The binder covers a patch of its target where a helix runs beside the edge of a β-sheet, a surface that mixes acidic and hydrophobic side chains. The target is a DUF503 domain-containing protein from Anaerobium acetethylicum, and the binder is a 115-residue nanobody. All structures and outcomes here are model predictions, untested by experiment.

Target sequence: MVTGTAKITMYAPWVHSLKEKRMIVKSVCAKVRNKFNVSISEVEEQDTHQSIVLGLACVTGDAAFADRVIDHVLNFIEEITEAEIVDVKRELL

Starting nanobody: QVQLQESGGGLVQAGGSLRLSCAASGSTVIGNTVTWYRQAPGKQREWVATMTKSGTLFYASSVEGRFTLSRDNAKNTVYLQMNSLKPEDTAVYYCNLLVRYRHYWGQGTQVTVSS

Predicted complex (target, then binder):
Amino acid sequence: MVTGTAKITMYAPWVHSLKEKRMIVKSVCAKVRNKFNVSISEVEEQDTHQSIVLGLACVTGDAAFADRVIDHVLNFIEEITEAEIVDVKRELL
Amino acid sequence: QVQLQESGGGLVQAGGSLRLSCAASGSTVIGNTVTWYRQAPGKQREWVATMTKSGTLFYASSVEGRFTLSRDNAKNTVYLQMNSLKPEDTAVYYCNLLVRYRHYWGQGTQVTVSS
């Protein structure tokens, strides 16, 4: 059993309220959960409006597949939002 | 193979300036996120500044107004201009390039700010 995790830091410079940021977060997380069998949520920086920090986890049978799932989720996030990914901290457990 | 080489560190008096360079090979700085970190002895690595893939700049509050990122695409190099340096800025400064969601690090350059 392999658990793949990623902490994803994104930047949304046009966002000027926490309400606007939370709408982006909710939309991204819902779309990711609809397409992939993964857990995803905002885990840090909840009180800032231009920083978004998402936690991602998946459970698979092998490390290479976990790694590809994380890459596919990251690619999808970039397709569905204008927020830019600026950091990815990933681990296989 | 992606490689990064930092340079421009040294000893400077408080209030002085230094310009750090991060030269990349094996990948471009344009189109990839470039981040500067620093680590003082006995402390955790601290985020300093980021240039995003689109060229948007953001800075840690401790350096905002004093440090400036820029890029020379022809030299495939990112610069960190550090002005109004303080002893608290003393650290090894590391450049990081995020290519296809993977991090690549340089070896670091020492910055020492004397009072």

Numbering runs sequentially along each chain and follows no antibody scheme. Each step edits the parent, meaning the best design so far, and is compared with it. Edited residues always belong to the binder.

Step 1. Do p.Thr33Ser and p.Tyr101Pro together make the binder–target association less stable?

Result: Yes, predicted association is far less stable, with no reliable binding pose. In the parent, Thr33 in CDR1 rests on target Val86. Tyr101 in CDR3 lies against target Leu74, Glu78 and Val88 and hydrogen-bonds to Asn75 and Glu78. Serine drops a methyl group, while proline removes the aromatic ring and constrains the backbone, but their effects cannot be separated here.

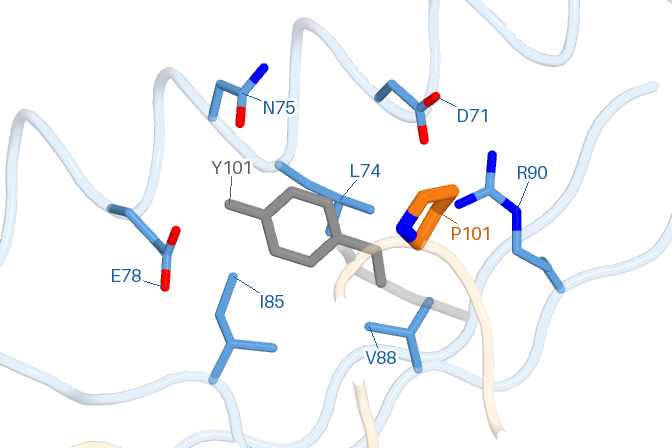
The p.Tyr101Pro edit laid onto the parent's pose near target Leu74, Asn75, Glu78 and Val88, with the old side chain gray, the new one orange and target residues blue. In every panel, a dashed line is a polar contact in that particular model; the text goes by what most predictions agree on, which may be fewer bonds.

Step 2. Would you expect p.Leu98Phe to help this binder engage the target?

Result: No, it should greatly hinder engagement. Leu98 in CDR3 touches Val86 and Asp87 on the target's strand, whereas the variant finds no dependable placement. A larger, rigid ring may not fit there.

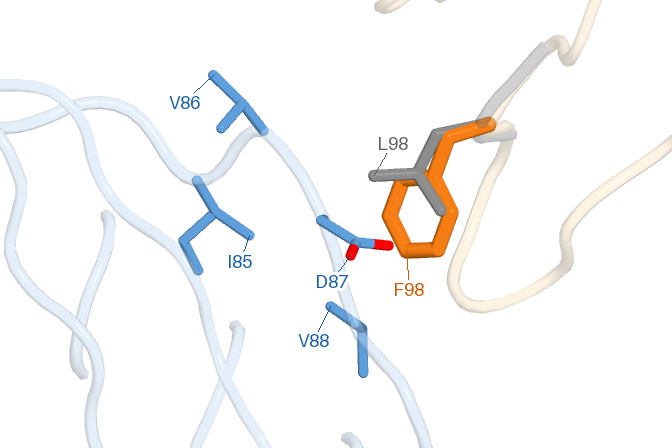
The p.Leu98Phe edit laid onto the parent's pose beside target Val86 and Asp87.

Step 3. Does p.Ser54His reduce the binder's affinity for the target?

Result: Yes, predicted affinity falls sharply. Ser54 in CDR2 hydrogen-bonds to target Glu84 twice, once through a backbone contact. Histidine may be unable to reproduce that geometry, though the variant's pose is too uncertain to tell.

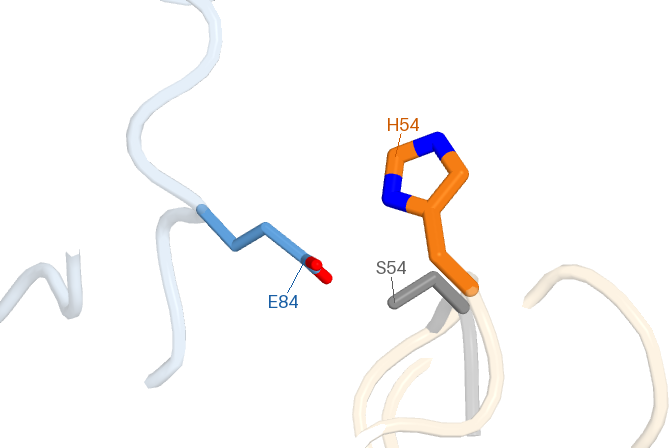
The p.Ser54His edit with target Glu84.

Step 4. Would the variant with p.Leu98Thr and p.Tyr101Leu hurt the binder's grip on the target?

Result: Yes, the modelled grip is much weaker, and no clear pose emerges. Threonine offers less hydrophobic surface to target Val86, and leucine cannot make tyrosine's side-chain hydrogen bonds to the target helix. Either edit, or both, could be responsible.

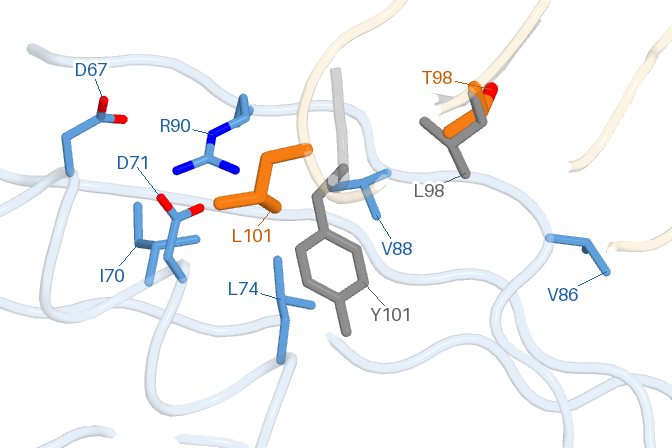
The p.Leu98Thr and p.Tyr101Leu edits laid onto the parent's pose near target Leu74, Val86 and Val88.

Step 5. True or false: p.Phe58Tyr would cost the binder some of its binding to the target.

Result: False; predicted binding is retained at about the same level. Phe58 in CDR2 leans on target Tyr11, and tyrosine does likewise. The ring seems to supply the contact, with the hydroxyl adding nothing evident. The parent keeps phenylalanine.

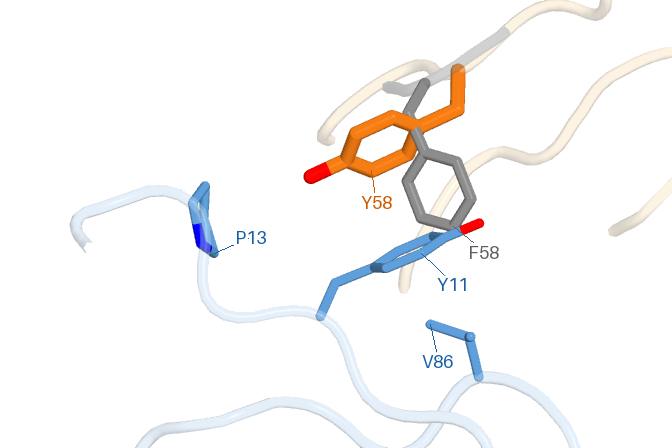
The p.Phe58Tyr edit with target Tyr11, Pro13 and Val86.

Step 6. Does p.Tyr101Ser make the association less stable?

Result: Yes, computed stability drops steeply, and the binder has no settled position. Serine keeps a hydroxyl but lacks both the reach toward target Asn75 and Glu78 and the ring that covers Leu74 and Val88. A hydroxyl alone is apparently not enough.

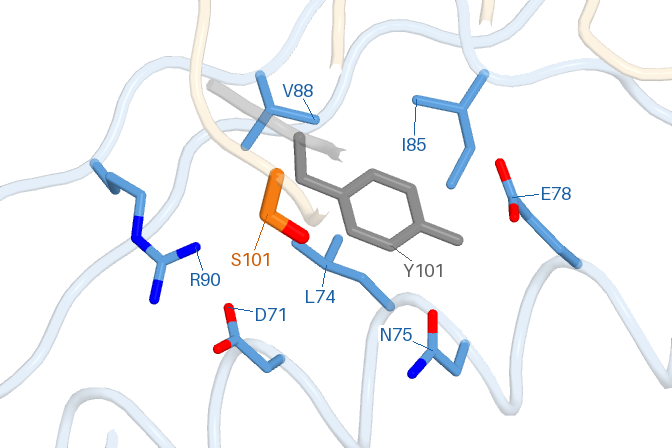
The p.Tyr101Ser edit with target Leu74, Asn75, Glu78 and Val88.

Step 7. Would you expect p.Ser54Phe to help the binder engage the target?

Result: No, it is expected to hinder engagement. The binder adopts a different pose, in which Phe54 lies against target Glu82 and the hydrogen bonds to Glu84 are gone. Phenylalanine's side chain cannot hydrogen-bond, which may be a handicap among these glutamates.

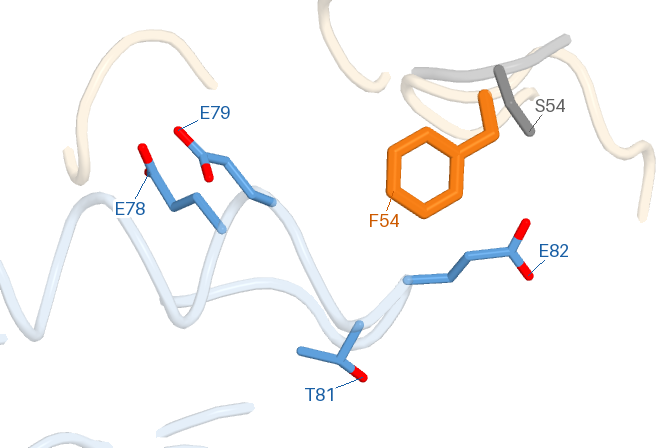
The p.Ser54Phe edit near target Glu78, Glu79, Thr81 and Glu82, with the parent laid onto the variant's pose.

Step 8. Does p.Arg102Lys reduce the binder's affinity?

Result: Yes, modelled affinity is greatly reduced, with no trustworthy pose. Arg102 in CDR3 forms salt bridges with target Asp67 and Asp71 and lies against target Arg90 despite their like charges. Lysine keeps the charge, so arginine's flat guanidinium group, with its greater reach and several hydrogen-bond donors, probably matters.

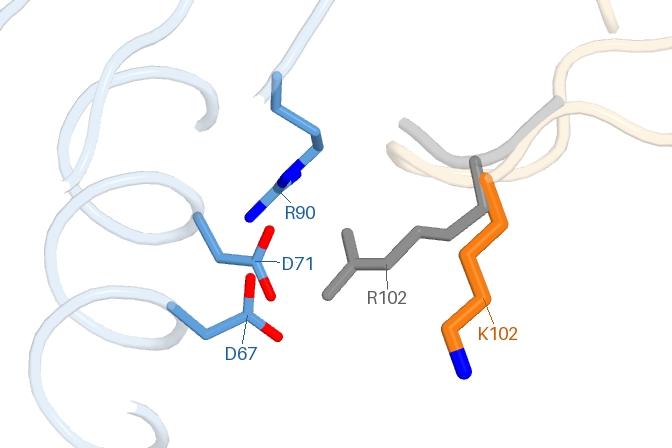
The p.Arg102Lys edit laid onto the parent's pose beside target Asp67, Asp71 and Arg90.

Step 9. Would the p.Thr52Asn variant hurt the binder's grip?

Result: Yes, it is predicted to weaken binding severely, leaving the placement unresolved. Thr52 in CDR2 both hydrogen-bonds to target Glu84 and presses on Val86. Asparagine is also polar, but lacks the methyl group and branched shape that likely let threonine do both.

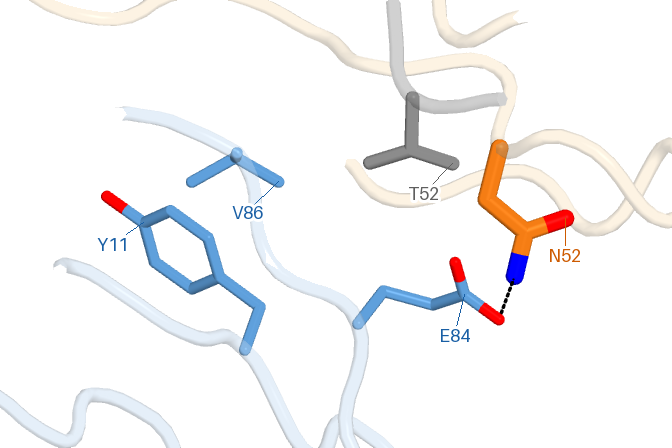
The p.Thr52Asn edit with target Tyr11, Glu84 and Val86.

Step 10. True or false: p.Thr52Arg would cost the binder some of its binding.

Result: True, much of the predicted binding is lost, and no convincing pose remains. Arginine might seem a natural partner for target Glu84, but it is probably too long for the spot threonine occupies against Val86.

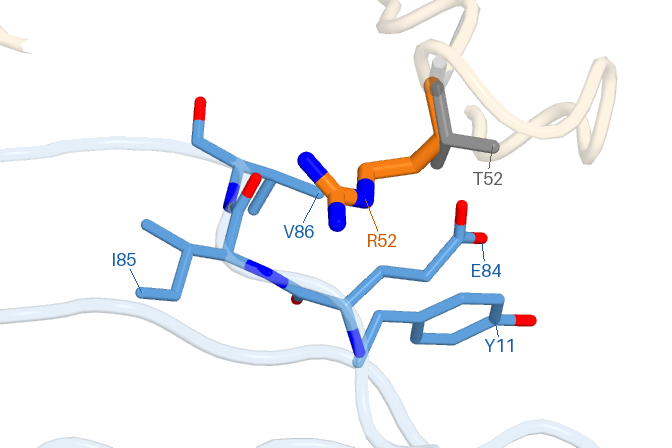
The p.Thr52Arg edit laid onto the parent's pose beside target Glu84, Ile85 and Val86.

Step 11. Do p.Thr50Gln and p.Tyr101Asp together make the association less stable?

Result: Yes, the modelled association is much less stable and has no well-defined geometry. Thr50 in CDR2 is another contact with target Val86, and glutamine is longer and more polar. Aspartate strips the ring from position 101. This pair cannot apportion the loss.

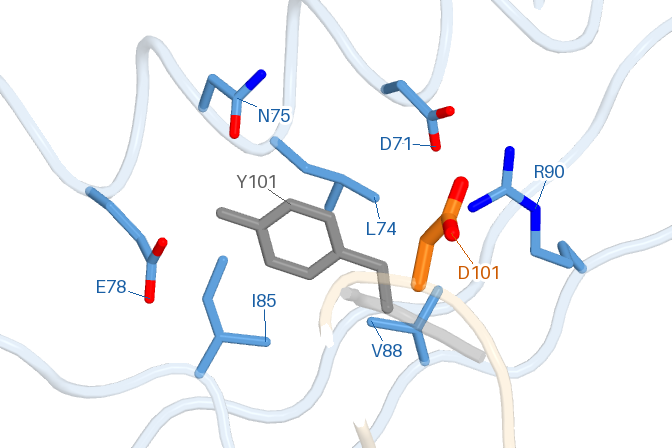
The p.Tyr101Asp edit laid onto the parent's pose near target Asp71, Leu74, Asn75 and Glu78.

Step 12. Would you expect p.Tyr101Asp alone to help the binder engage the target?

Result: No, it should strongly hinder engagement, again without a reliable pose. Aspartate cannot cover target Leu74 and Val88 as tyrosine does, and target Glu78 may repel it. Since this edit suffices for a large loss, the previous step says little about p.Thr50Gln.

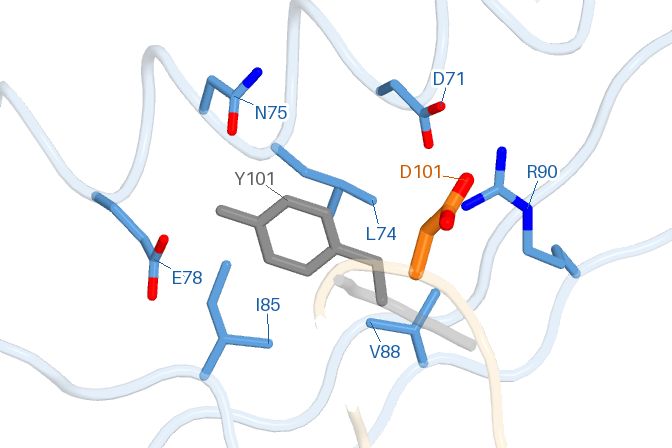
The p.Tyr101Asp edit laid onto the parent's pose near target Leu74, Glu78 and Val88.

Step 13. Does p.His103Asn reduce the binder's affinity?

Result: No, it raises predicted affinity. His103 in CDR3 touches and hydrogen-bonds to target Asp87, and also bonds to the backbone of Val88. Asparagine keeps only the Val88 bond, so the Asp87 contact appears dispensable. The smaller amide may sit more comfortably along the strand, but the contacts alone do not explain the gain. Asn103 is carried forward.

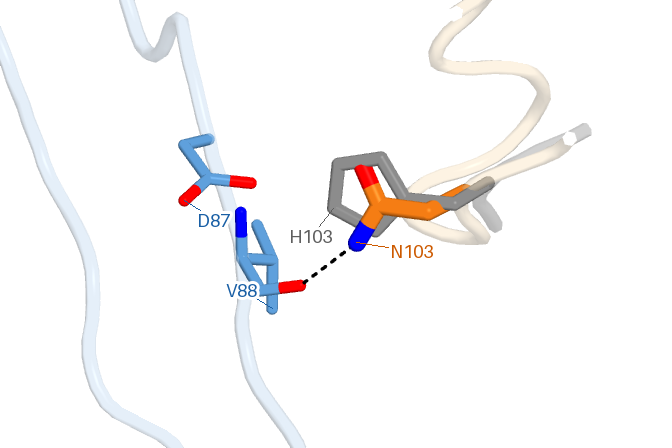
The p.His103Asn edit with target Asp87 and Val88.

Step 14. Would the p.Tyr101Trp variant hurt the binder's grip?

Result: No, it improves the predicted grip. Like tyrosine in this parent, tryptophan lies on target Leu74 and Glu78, hydrogen-bonds to Asn75 and makes a backbone hydrogen bond with Arg90. It gains contact with Ile85 while giving up packing on Asn75 and Val88 and the hydrogen bond to Glu78.

Elsewhere, binder Leu98 leaves target Val86 and Asp87, and binder Arg102 loses its salt bridge to Asp67. The broader ring may fill the space between helix and strand well enough to outweigh these losses. Trp101 joins Asn103 in the parent.

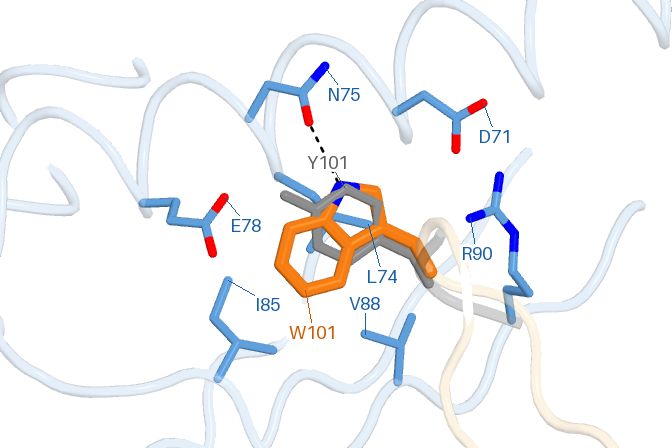
The p.Tyr101Trp edit with target Leu74, Asn75, Glu78, Ile85 and Val88.

Step 15. True or false: p.Ser54Tyr would cost the binder some of its binding.

Result: False; computed binding is about the same. Tyrosine trades serine's hydrogen bonds to target Glu84 for packing on that residue and a hydrogen bond to Glu78. Binder Thr56 now bonds to Glu84, while binder Phe58 and Trp101 reach target Val86 and Val88, respectively.

These replacements may offset the loss. Bulk is therefore not always excluded at position 54, although the parent has changed since histidine and phenylalanine were tried. Ser54 stays.

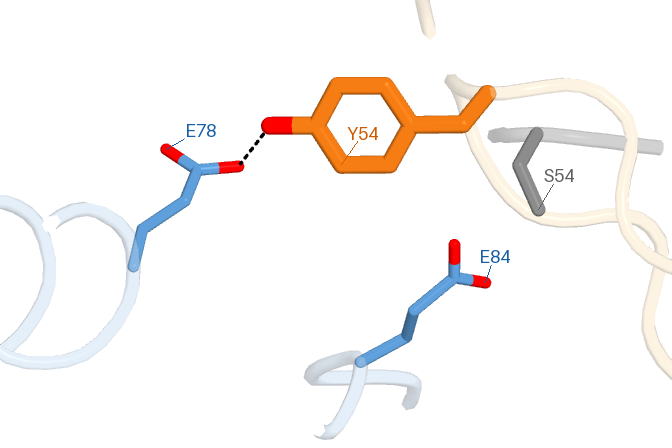
The p.Ser54Tyr edit with target Glu78 and Glu84.

Step 16. Does p.Arg102Glu make the association less stable?

Result: Yes, it becomes far less stable in the prediction. The salt bridge to target Asp71 disappears, and glutamate only grazes Arg90. Pairing with that arginine might look attractive, but the nearby target Asp67 and Asp71 probably make a negative charge unwelcome.

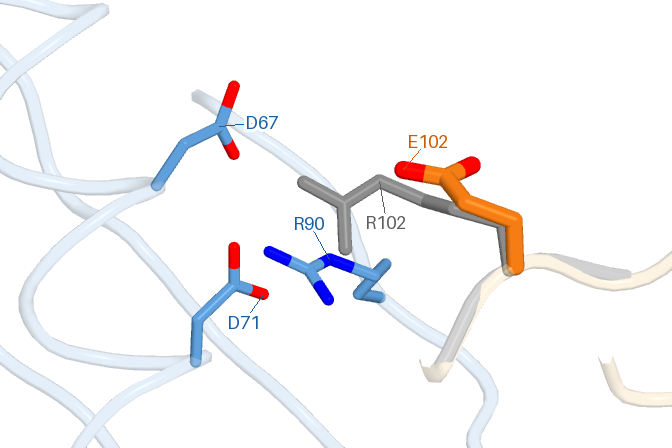
The p.Arg102Glu edit with target Asp67, Asp71 and Arg90.

Step 17. Would you expect p.Thr33Ala to help the binder engage the target?

Result: No, predicted engagement seems unaffected. Threonine rests on target Val86, whereas alanine merely brushes Ile85 and Val86. Possibly in compensation, binder Trp47 meets target Tyr11, Leu98 returns to Val86, and Arg102 regains Asp67. Threonine's hydroxyl appears unnecessary here, but the edit is not kept.

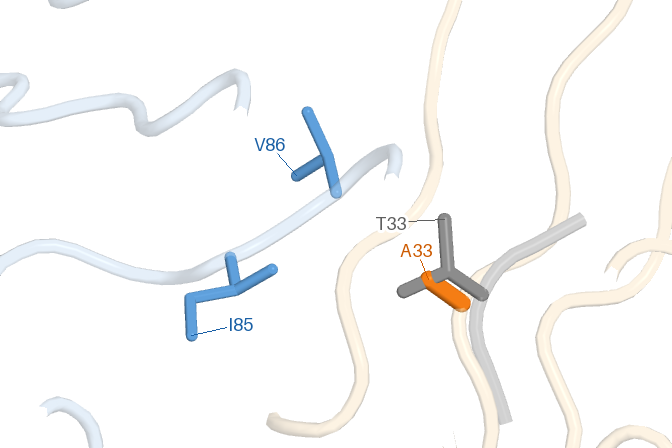
The p.Thr33Ala edit with target Ile85 and Val86.

Step 18. Do p.Thr52Met and p.Ser54Asp together reduce the binder's affinity?

Result: Yes, expected affinity falls a long way, and the pose becomes indeterminate. Both parent residues hydrogen-bond to target Glu84, and Thr52 also lies against Glu84 and Val86. Both hydroxyls are removed, and aspartate brings a like charge toward Glu84. Neither edit is tested alone.

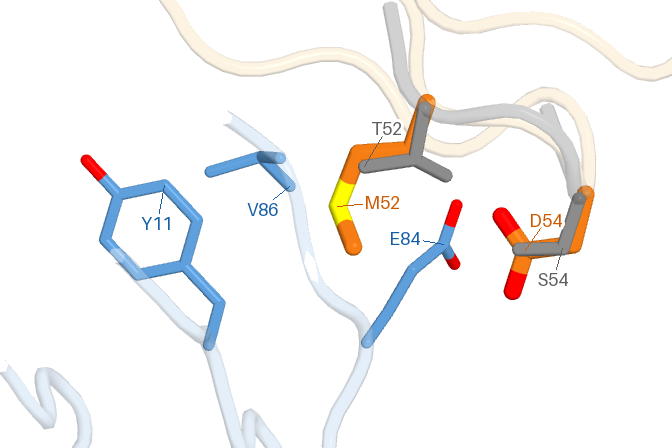
The p.Thr52Met and p.Ser54Asp edits with target Tyr11, Glu84 and Val86.

Step 19. Would the variant with p.Asn32His and p.Thr33Val hurt the binder's grip?

Result: No, the modelled grip improves. Position 32 in CDR1 has no persistent target contact before or after, and Val33 rests on target Val86 as threonine does. Swapping a hydroxyl for a methyl may suit that hydrophobic partner, or histidine may influence the loop's shape. The contacts do not settle which edit helps, and both are kept.

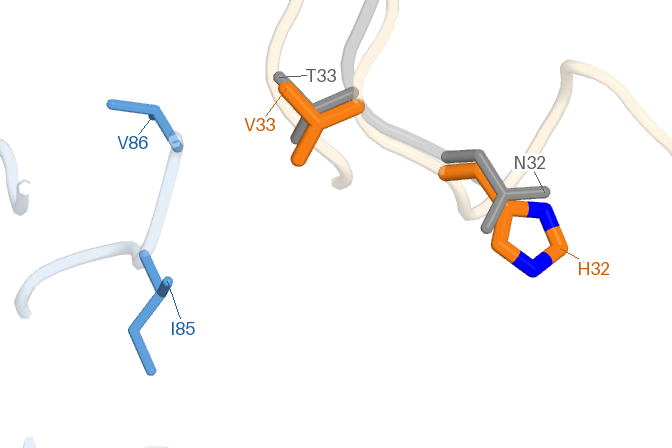
The p.Asn32His and p.Thr33Val edits with target Ile85 and Val86.

This variant is the best design overall, carrying p.Asn32His, p.Thr33Val, p.Tyr101Trp and p.His103Asn. It is predicted to bind far better than the starting nanobody, with a confidently modelled interface.

Final nanobody: QVQLQESGGGLVQAGGSLRLSCAASGSTVIGHVVTWYRQAPGKQREWVATMTKSGTLFYASSVEGRFTLSRDNAKNTVYLQMNSLKPEDTAVYYCNLLVRWRNYWGQGTQVTVSS

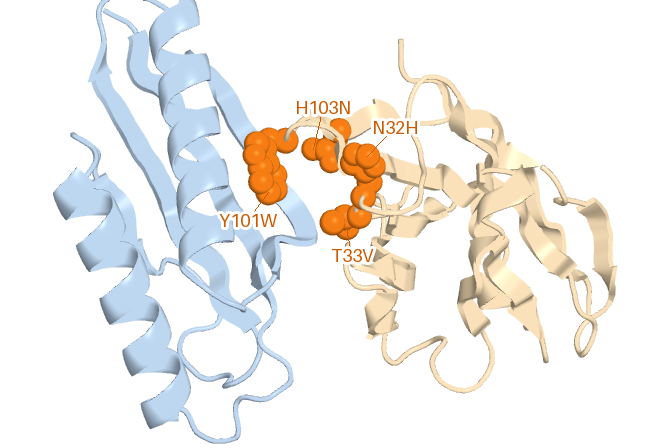
The whole final complex, with the target pale blue, the binder pale orange and side chains that differ from the start shown as orange spheres.

For this target, the predictions favor a large aromatic at binder position 101, with tryptophan ahead of tyrosine. In the final design it covers target Leu74, Glu78, Ile85 and Val88 and hydrogen-bonds to Asn75. They also favor arginine at 102, paired with target Asp71, and asparagine at 103, bonded to the backbone of target Val88.

Along the target's strand, they favor compact side chains around Val86, supplied by binder Val33, Thr50 and Thr52, with Thr52 and Ser54 hydrogen-bonding to target Glu84. Binder Lys53, never varied, forms a salt bridge with target Glu78. Phenylalanine and tyrosine serve about equally at 58, against target Tyr11, and alanine at 33 and tyrosine at 54 are tolerated.

The predictions argue against serine or aspartate at 101, lysine or glutamate at 102, and asparagine or arginine at 52. Histidine or phenylalanine at 54 and phenylalanine at 98 are also disfavored, at least in the starting design.